# Substitutions in a nanobody against ribonuclease VapC

The target was ribonuclease VapC from Alphaproteobacteria.

Target sequence: MTAVLDASAALAVIFGEPGEARVRRAMNAGAAMSTVNLAEVVARLARIGRSRDEIARVRESLMAGLAFIDVDESVAVEAGLAIVVTRDHGLSLGDRICLMLAKARGVPVLTADGGMAAVADGLGVTVELIR

Starting nanobody, numbered sequentially along the chain: QVQLQESGGGLVQAGGSLRLSCAASERSFFLYSVGWFRQAPGREREFLAQITGILGRTYYAESVKDRTTISRDNAKNTVYLEMNNLNADDTGIYFCAAILFAYRLYEEEVQYWGQGTQVTVSS

Modelled complex:
């Protein structure tokens, strides 16, 4: 495992947004994403009108390079505590879970969200902006 | 494995139009970026056009963008290339190409190639 992706990074690959090449390389080396961030990806696909079956195919295709990690109690507690550092940067619970999963695994987060980069030092997590 | 089947090639008159189809037997084909390349005899294969999976964004080579349209019908697992105002320089083998997700189609990164279909433009 070389990186943890947030939803914006996964969507860059799916939709061909700027930065997708970096994410593709991380997935080729083996990347992970929390199931909370997976829910965000699924919601975006549902909102643009993709059917349940189409979304299942997207998920299956992502699994070739992307492991989906359930949120355990340890990561959940750390994500809750992270609110102290992140509250003024507009980060969601999903963002905090993404950051704390990466910290627990000792790998960087890949994201398009500058707000995540802004809190990286305060949380002791490496964040790499894909664009 | 994705298998791509081109059709619609053959002999066309100069000034005429080309209508190619690329059909696939892969149920997840809607996820793939699909495009067309061509190769004239003795020359390197050149990119013509691409349409991405899911959002359907299109990209065209500058040399053909004013007379070329790429489109897709996901219900039929088919991508189409239309090119108008053909001339002798358009003669060559036309290849369908695919790569998973919305990646740009660079020749060296193509995952699946069709067998190619010959297009010959006569004067």
């Amino acid at each position: 495992m070389t990186a943890v992706l947030d939803a914006s990074a996964a969507l860059a690959v799916i939709f061909g947004e700027p930065g997708e090449a970096r994410v593709r390389r991380a997935m080729n080396a083996g990347a992970a994403m929390s199931t909370v961030n997976l829910a965000e990806v699924v919601a975006r696909l549902a909102r643009i009108g993709r059917s349940r079956d189409e979304i299942a195919r997207v998920r299956e295709s992502l699994m070739a390079g992307l492991a989906f990690i359930d949120v355990d109690e340890s990561v959940a507690v750390e994500a809750g505590l992270a609110i102290v550092v992140t509250r003024d940067h507009g980060l969601s619970l999903g963002d905090r879970i993404c950051l704390m999963l990466a910290k627990a695994r000792g790998v960087p987060v890949l994201t398009a969200d500058g707000g995540m980069a802004a809190v990286a030092d305060g949380l002791g997590v490496t964040v790499e902006l894909i664009r | 494995q994705v298998q791509l089947q081109e059709s619609g090639g053959g002999l066309v008159q100069a000034g005429g139009s080309l209508r190619l189809s690329c059909a696939a037997s892969e149920r997840s084909f809607f996820l793939y970026s699909v495009g067309w390349f061509r190769q004239a005899p003795g020359r390197e294969r050149e990119f013509l056009a691409q349409i991405t999976g899911i959002l359907g964004r299109t990209y065209y080579a500058e040399s053909v963008k004013d007379r070329t349209t790429i489109s897709r019908d996901n219900a039929k697992n088919t991508v189409y290339l239309e090119m108008n105002n053909l001339n002798a320089d358009d003669t060559g083998i036309y290849f369908c190409a695919a790569i998973l997700f919305a990646y740009r189609l660079y020749e060296e990164e193509v995952q699946y190639w069709g067998q190619g279909t010959q297009v010959t433009v006569s004067s």

Every structure and every effect on binding described here was predicted by computation, and none was measured.

## CDR3 and the target's acidic loop

The first mutant changed the nanobody's Tyr103 to Arg, in CDR3, and the modelled interface improved. Tyrosine had rested against the target's Glu20, while arginine also lay along the preceding loop of Gly16, Glu17 and Pro18. No salt bridge appeared, but a positive side chain plausibly suited a patch bearing two glutamates. This mutant became the working design, the background for further substitutions.

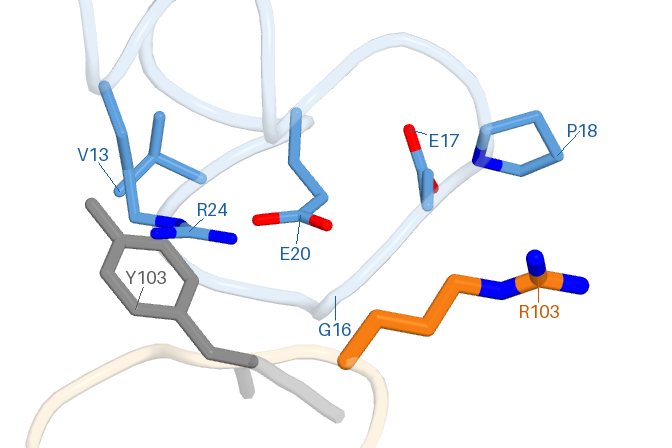
Tyr103 to Arg, with the old side chain in gray, the new one in orange, and target residues including Gly16, Glu17, Pro18 and Glu20 in blue. Only one of the repeated predictions is pictured each time, with dashes for its possible hydrogen bonds; a bond that most other predictions lack is treated as absent in the text.

## Nonpolar side chains across the three CDRs

Changing Phe30 to Arg in CDR1 was predicted to be deleterious. The phenyl ring had leaned on the target's Glu54 and Arg57, and the mutant could not be placed reliably on the target. Charged residues have hydrocarbon stems that a ring can cover, and arginine may have lost that fit while bringing like charge toward Arg57. Phe30 stayed.

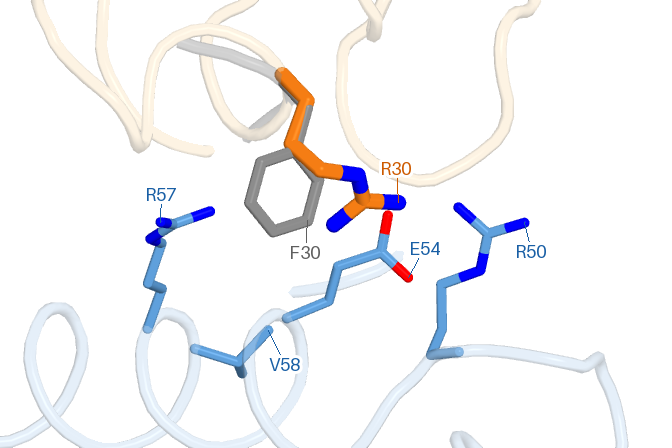
Phe30 to Arg, with the mutant laid onto the earlier pose beside target Arg50, Glu54, Arg57 and Val58.

With Leu100 to Phe in CDR3, the modelled interface deteriorated sharply. Leucine had only grazed the target's Ser61, yet the mutant had no dependable binding geometry. So faint a contact did not explain the loss, although a larger, rigid ring might have disturbed the shape of CDR3. Leucine was retained.

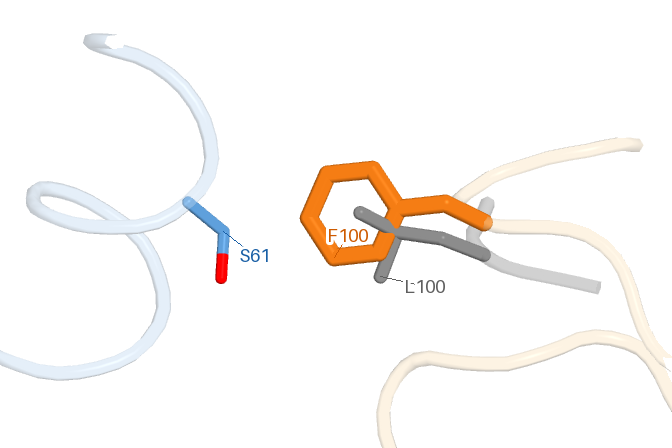
Leu100 to Phe, beside target Ser61.

In CDR2, Leu55 to Trp was predicted to be deleterious and was dropped. Leucine had touched the target's Phe15, and tryptophan kept that contact while reaching Ile48 as well. Touching more of the target therefore did not make a better design, perhaps because the bulky indole fitted awkwardly.

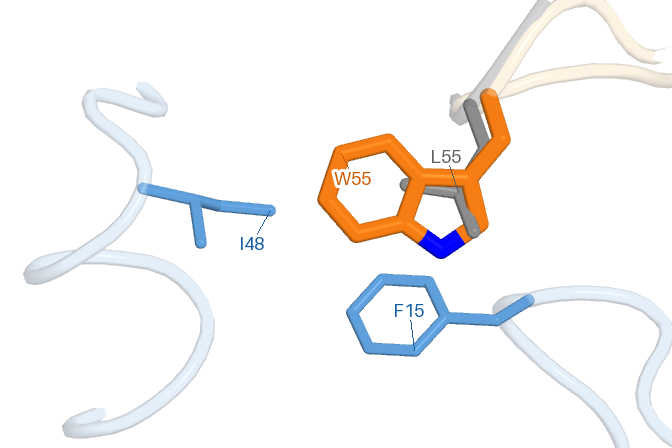
Leu55 to Trp, beside target Phe15 and Ile48.

## The middle of CDR3

The substitution of Ala102 to Leu was predicted to be neutral. Alanine had lightly brushed the target's Glu20 and Arg24, whereas leucine lay against Phe15 and formed a hydrogen bond with Ile14, backbone to backbone. Elsewhere, the nanobody's Ile54 lost target Phe15, its Phe101 lost target Ser61, and its Arg103 left target Gly16 and met the like-charged Arg24. The gains and losses appeared to cancel, and the working design kept alanine.

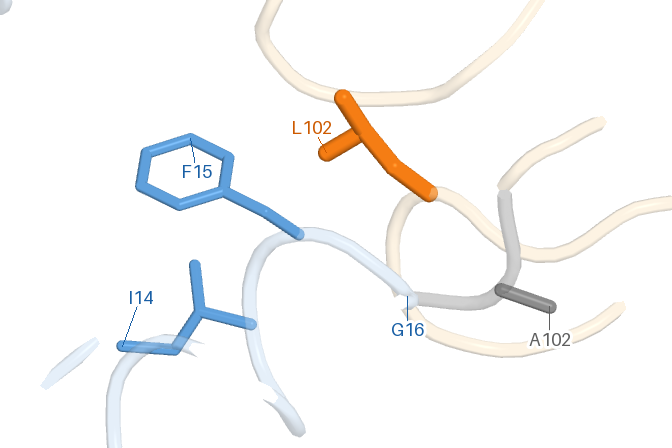
Ala102 to Leu, with the old binder laid onto the new pose beside target Ile14, Phe15 and Gly16.

The modelled interface deteriorated on changing Arg103 to Pro. Arginine had followed the target's Gly16, Glu17, Pro18 and Glu20, but the proline mutant's placement was uncertain. Proline removes the charge and the long reach, and it restricts the backbone, so any of these could have contributed. Arginine remained.

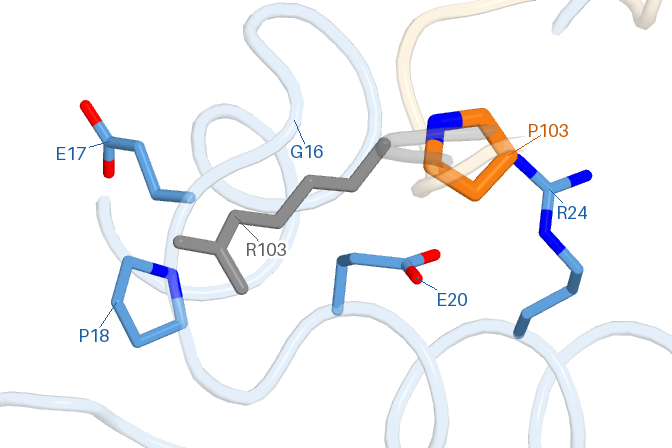
Arg103 to Pro, beside target Gly16, Glu17, Pro18, Glu20 and Arg24.

For Phe101 to Ile, the predicted effect was deleterious, and the substitution was set aside. The ring had sat among the target's Val13, Ile14, Ser61 and Leu62, a mostly nonpolar site formed by separate helical stretches. Isoleucine gave no trustworthy arrangement of the complex. Although also hydrophobic, its shorter, branched side chain probably could not fill the same space.

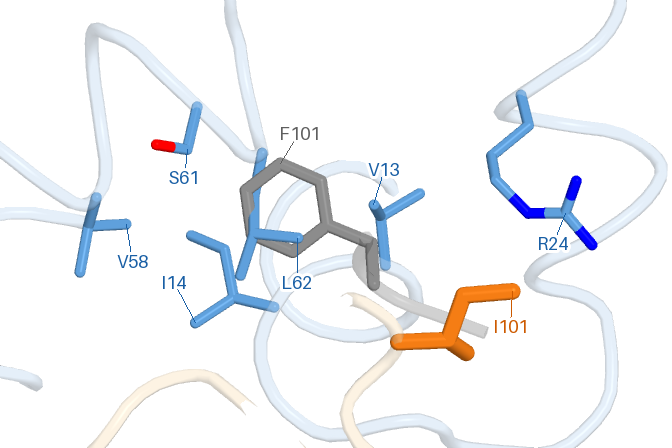
Phe101 to Ile, among target Val13, Ile14, Arg24, Val58, Ser61 and Leu62.

## The rim and its surroundings

The next mutant changed Ser33 to Leu in CDR1, and the modelled interface improved greatly. Neither side chain made lasting contact with the target, but the nanobody's Phe101 gained a backbone hydrogen bond to target Arg24. The effect thus seemed indirect, with leucine perhaps packing within the nanobody and supporting CDR3. Leu33 joined Arg103 in the working design.

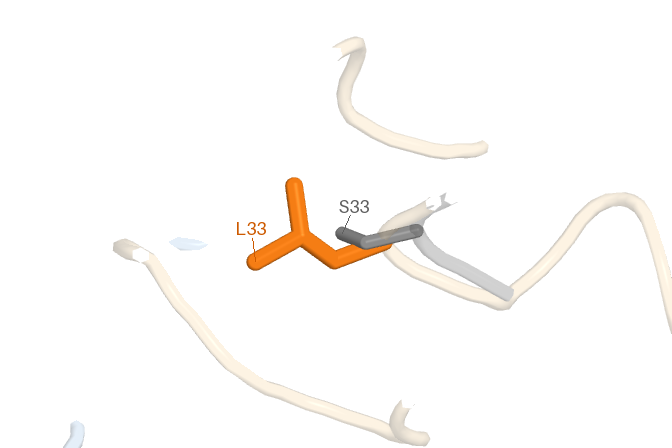
Ser33 to Leu, with no target residue close enough to be drawn.

Changing Leu55 to Glu left the modelled interface essentially as good as before. Glutamate lay against the target's Phe15 as leucine had, presumably through its methylene groups. Together with the tryptophan mutant, this suggested that the position tolerated charge more readily than bulk. Leucine was kept.

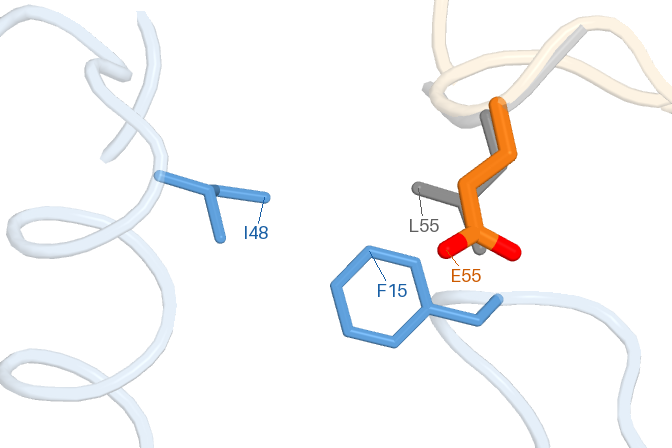
Leu55 to Glu, beside target Phe15 and Ile48.

At the adjacent CDR2 position, Gly56 to Lys was predicted to be beneficial. Neither residue engaged the target consistently, so the contacts offered no explanation. Replacing glycine may have reduced the loop's flexibility, or the added positive charge may have helped at a distance. Lys56 was carried forward alongside Leu33 and Arg103.

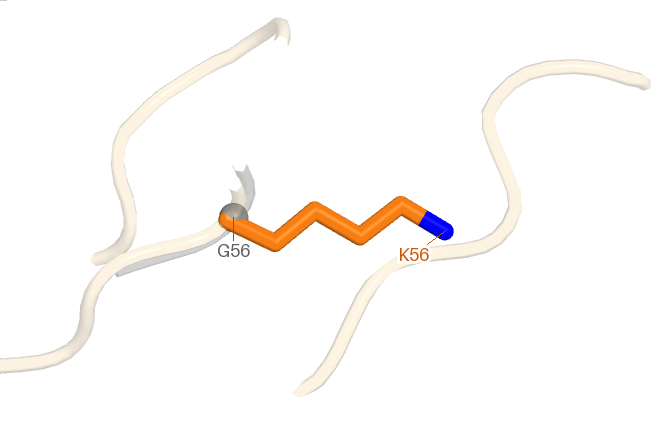
Gly56 to Lys, with no target residue near enough to be shown.

In CDR3, Glu108 to Asp came out neutral in the prediction and was not adopted. The substitution preserved the negative charge and shortened the side chain by one methylene. Since neither residue had a stable partner on the target, there was probably little for it to alter.

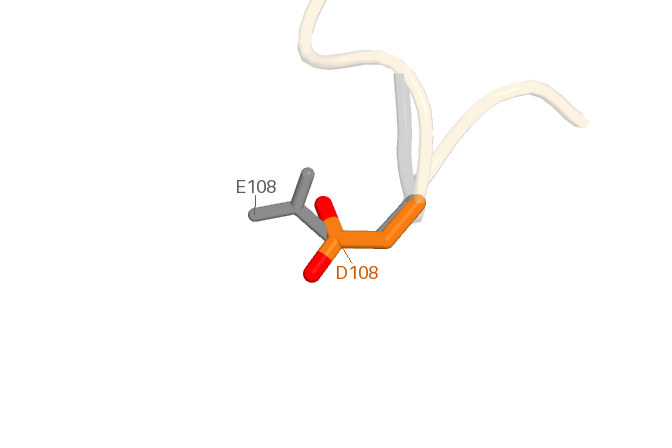
Glu108 to Asp, with no target residue within drawing distance.

## CDR1 and CDR3 along the target's helices and loop

When Phe101 to Ile was tried in the working design that now carried Leu33 and Lys56, the modelled interface deteriorated severely. Here phenylalanine touched the target's Met27 in addition to Val13, Ile14, Ser61 and Leu62, and it had the backbone hydrogen bond to Arg24. The isoleucine mutant again could not be positioned with any certainty. The larger penalty may have reflected a more fully seated ring, and Phe101 was preserved.

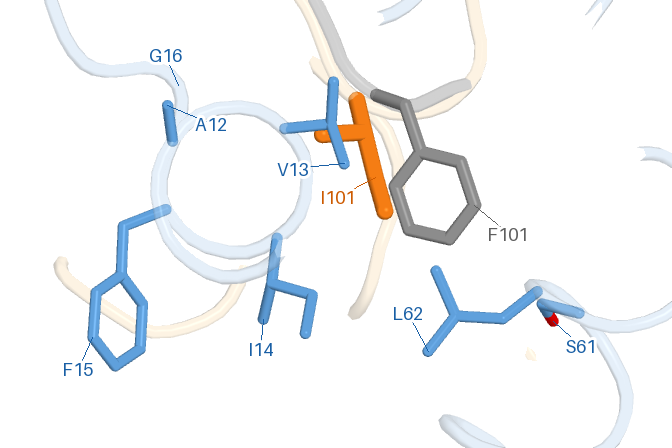
Phe101 to Ile, with the mutant laid onto the earlier pose among target residues including Val13, Ile14, Ser61 and Leu62.

Changing Ser28 to Phe in CDR1 was predicted to be strongly deleterious. Serine had formed a hydrogen bond with the target's Ser61, and phenylalanine traded it for packing against Asp53 and Arg57. The nanobody's Phe30 also lost its contact with target Arg57, and its Glu109 lost a salt bridge to target Arg24. The large ring may have shifted the nanobody enough to disturb CDR3 as well as CDR1. Serine stayed.

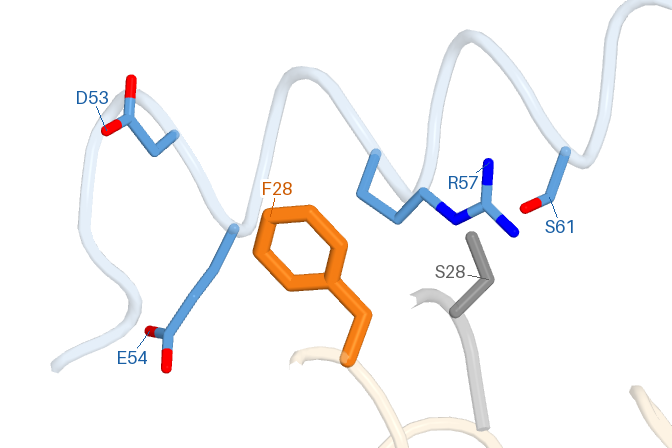
Ser28 to Phe, beside target Asp53, Glu54, Arg57 and Ser61.

Reverting Arg103 to Tyr made the modelled interface deteriorate, so arginine was retained. In this background both residues covered the target's Gly16, Glu17, Pro18 and Glu20 and made a backbone hydrogen bond to Glu20. The nanobody's Phe101 even gained packing against target Arg24. The contacts thus did not account for the preference, which left arginine's charge near the glutamates as the likelier reason.

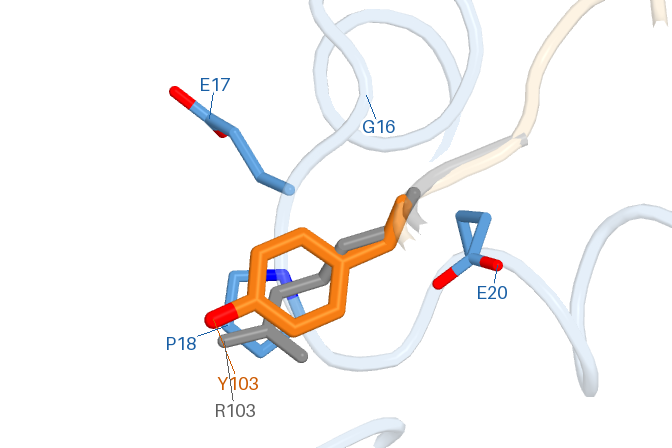
Arg103 to Tyr, beside target Gly16, Glu17, Pro18 and Glu20.

The CDR3 substitution Ile99 to Thr was predicted to be deleterious and was discarded. Isoleucine had only just reached the target's Arg24. Threonine held no persistent contact, and the salt bridge between the nanobody's Glu109 and that arginine disappeared. Isoleucine's nonpolar bulk may have helped to keep the charged pair aligned.

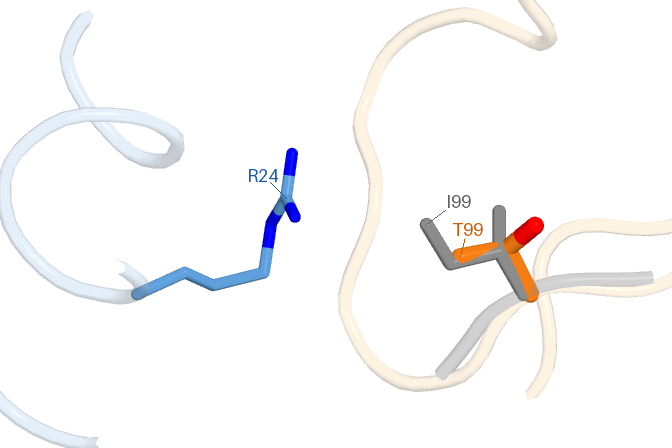
Ile99 to Thr, beside target Arg24.

## The interface as a whole

The best design combined Ser33 to Leu, Gly56 to Lys and Tyr103 to Arg. Its modelled interface was greatly improved over the starting one and was predicted with confidence.

Final nanobody: QVQLQESGGGLVQAGGSLRLSCAASERSFFLYLVGWFRQAPGREREFLAQITGILKRTYYAESVKDRTTISRDNAKNTVYLEMNNLNADDTGIYFCAAILFARRLYEEEVQYWGQGTQVTVSS

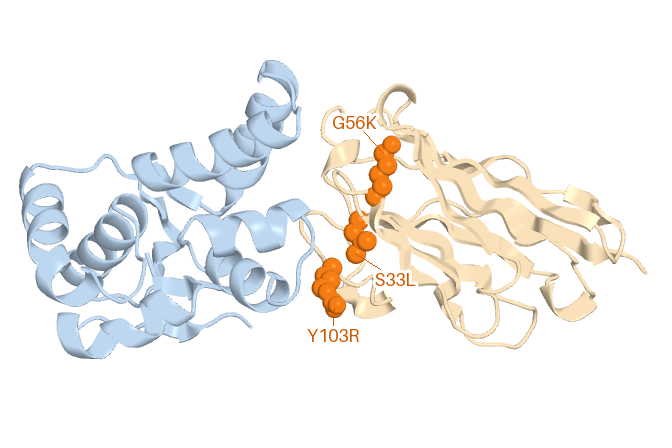
The whole final complex, with the target in pale blue, the nanobody in pale orange, and the side chains of Leu33, Lys56 and Arg103 as orange spheres.

In CDR3, the predictions favored an aromatic Phe101 among the target's Val13, Ile14, Met27, Ser61 and Leu62, a positive Arg103 beside target Glu17 and Glu20, and an acidic Glu109 paired with target Arg24. In CDR1 they favored a small, polar Ser28 bonded to target Ser61, and the Phe30 ring across target Glu54 and Arg57. The nanobody's Arg27, Leu31 and Ile54 met target Glu60, Val58 and Phe15 respectively, but were never varied. Position 55, also against Phe15, accepted leucine or glutamate.

Positions with little or no target contact mattered too, with a predicted preference for nonpolar Leu33, Ile99 and Leu100, and for Lys56 over glycine. The predictions argued against large rings at positions 28, 55 and 100, arginine at 30, threonine at 99, isoleucine at 101, and proline or tyrosine at 103.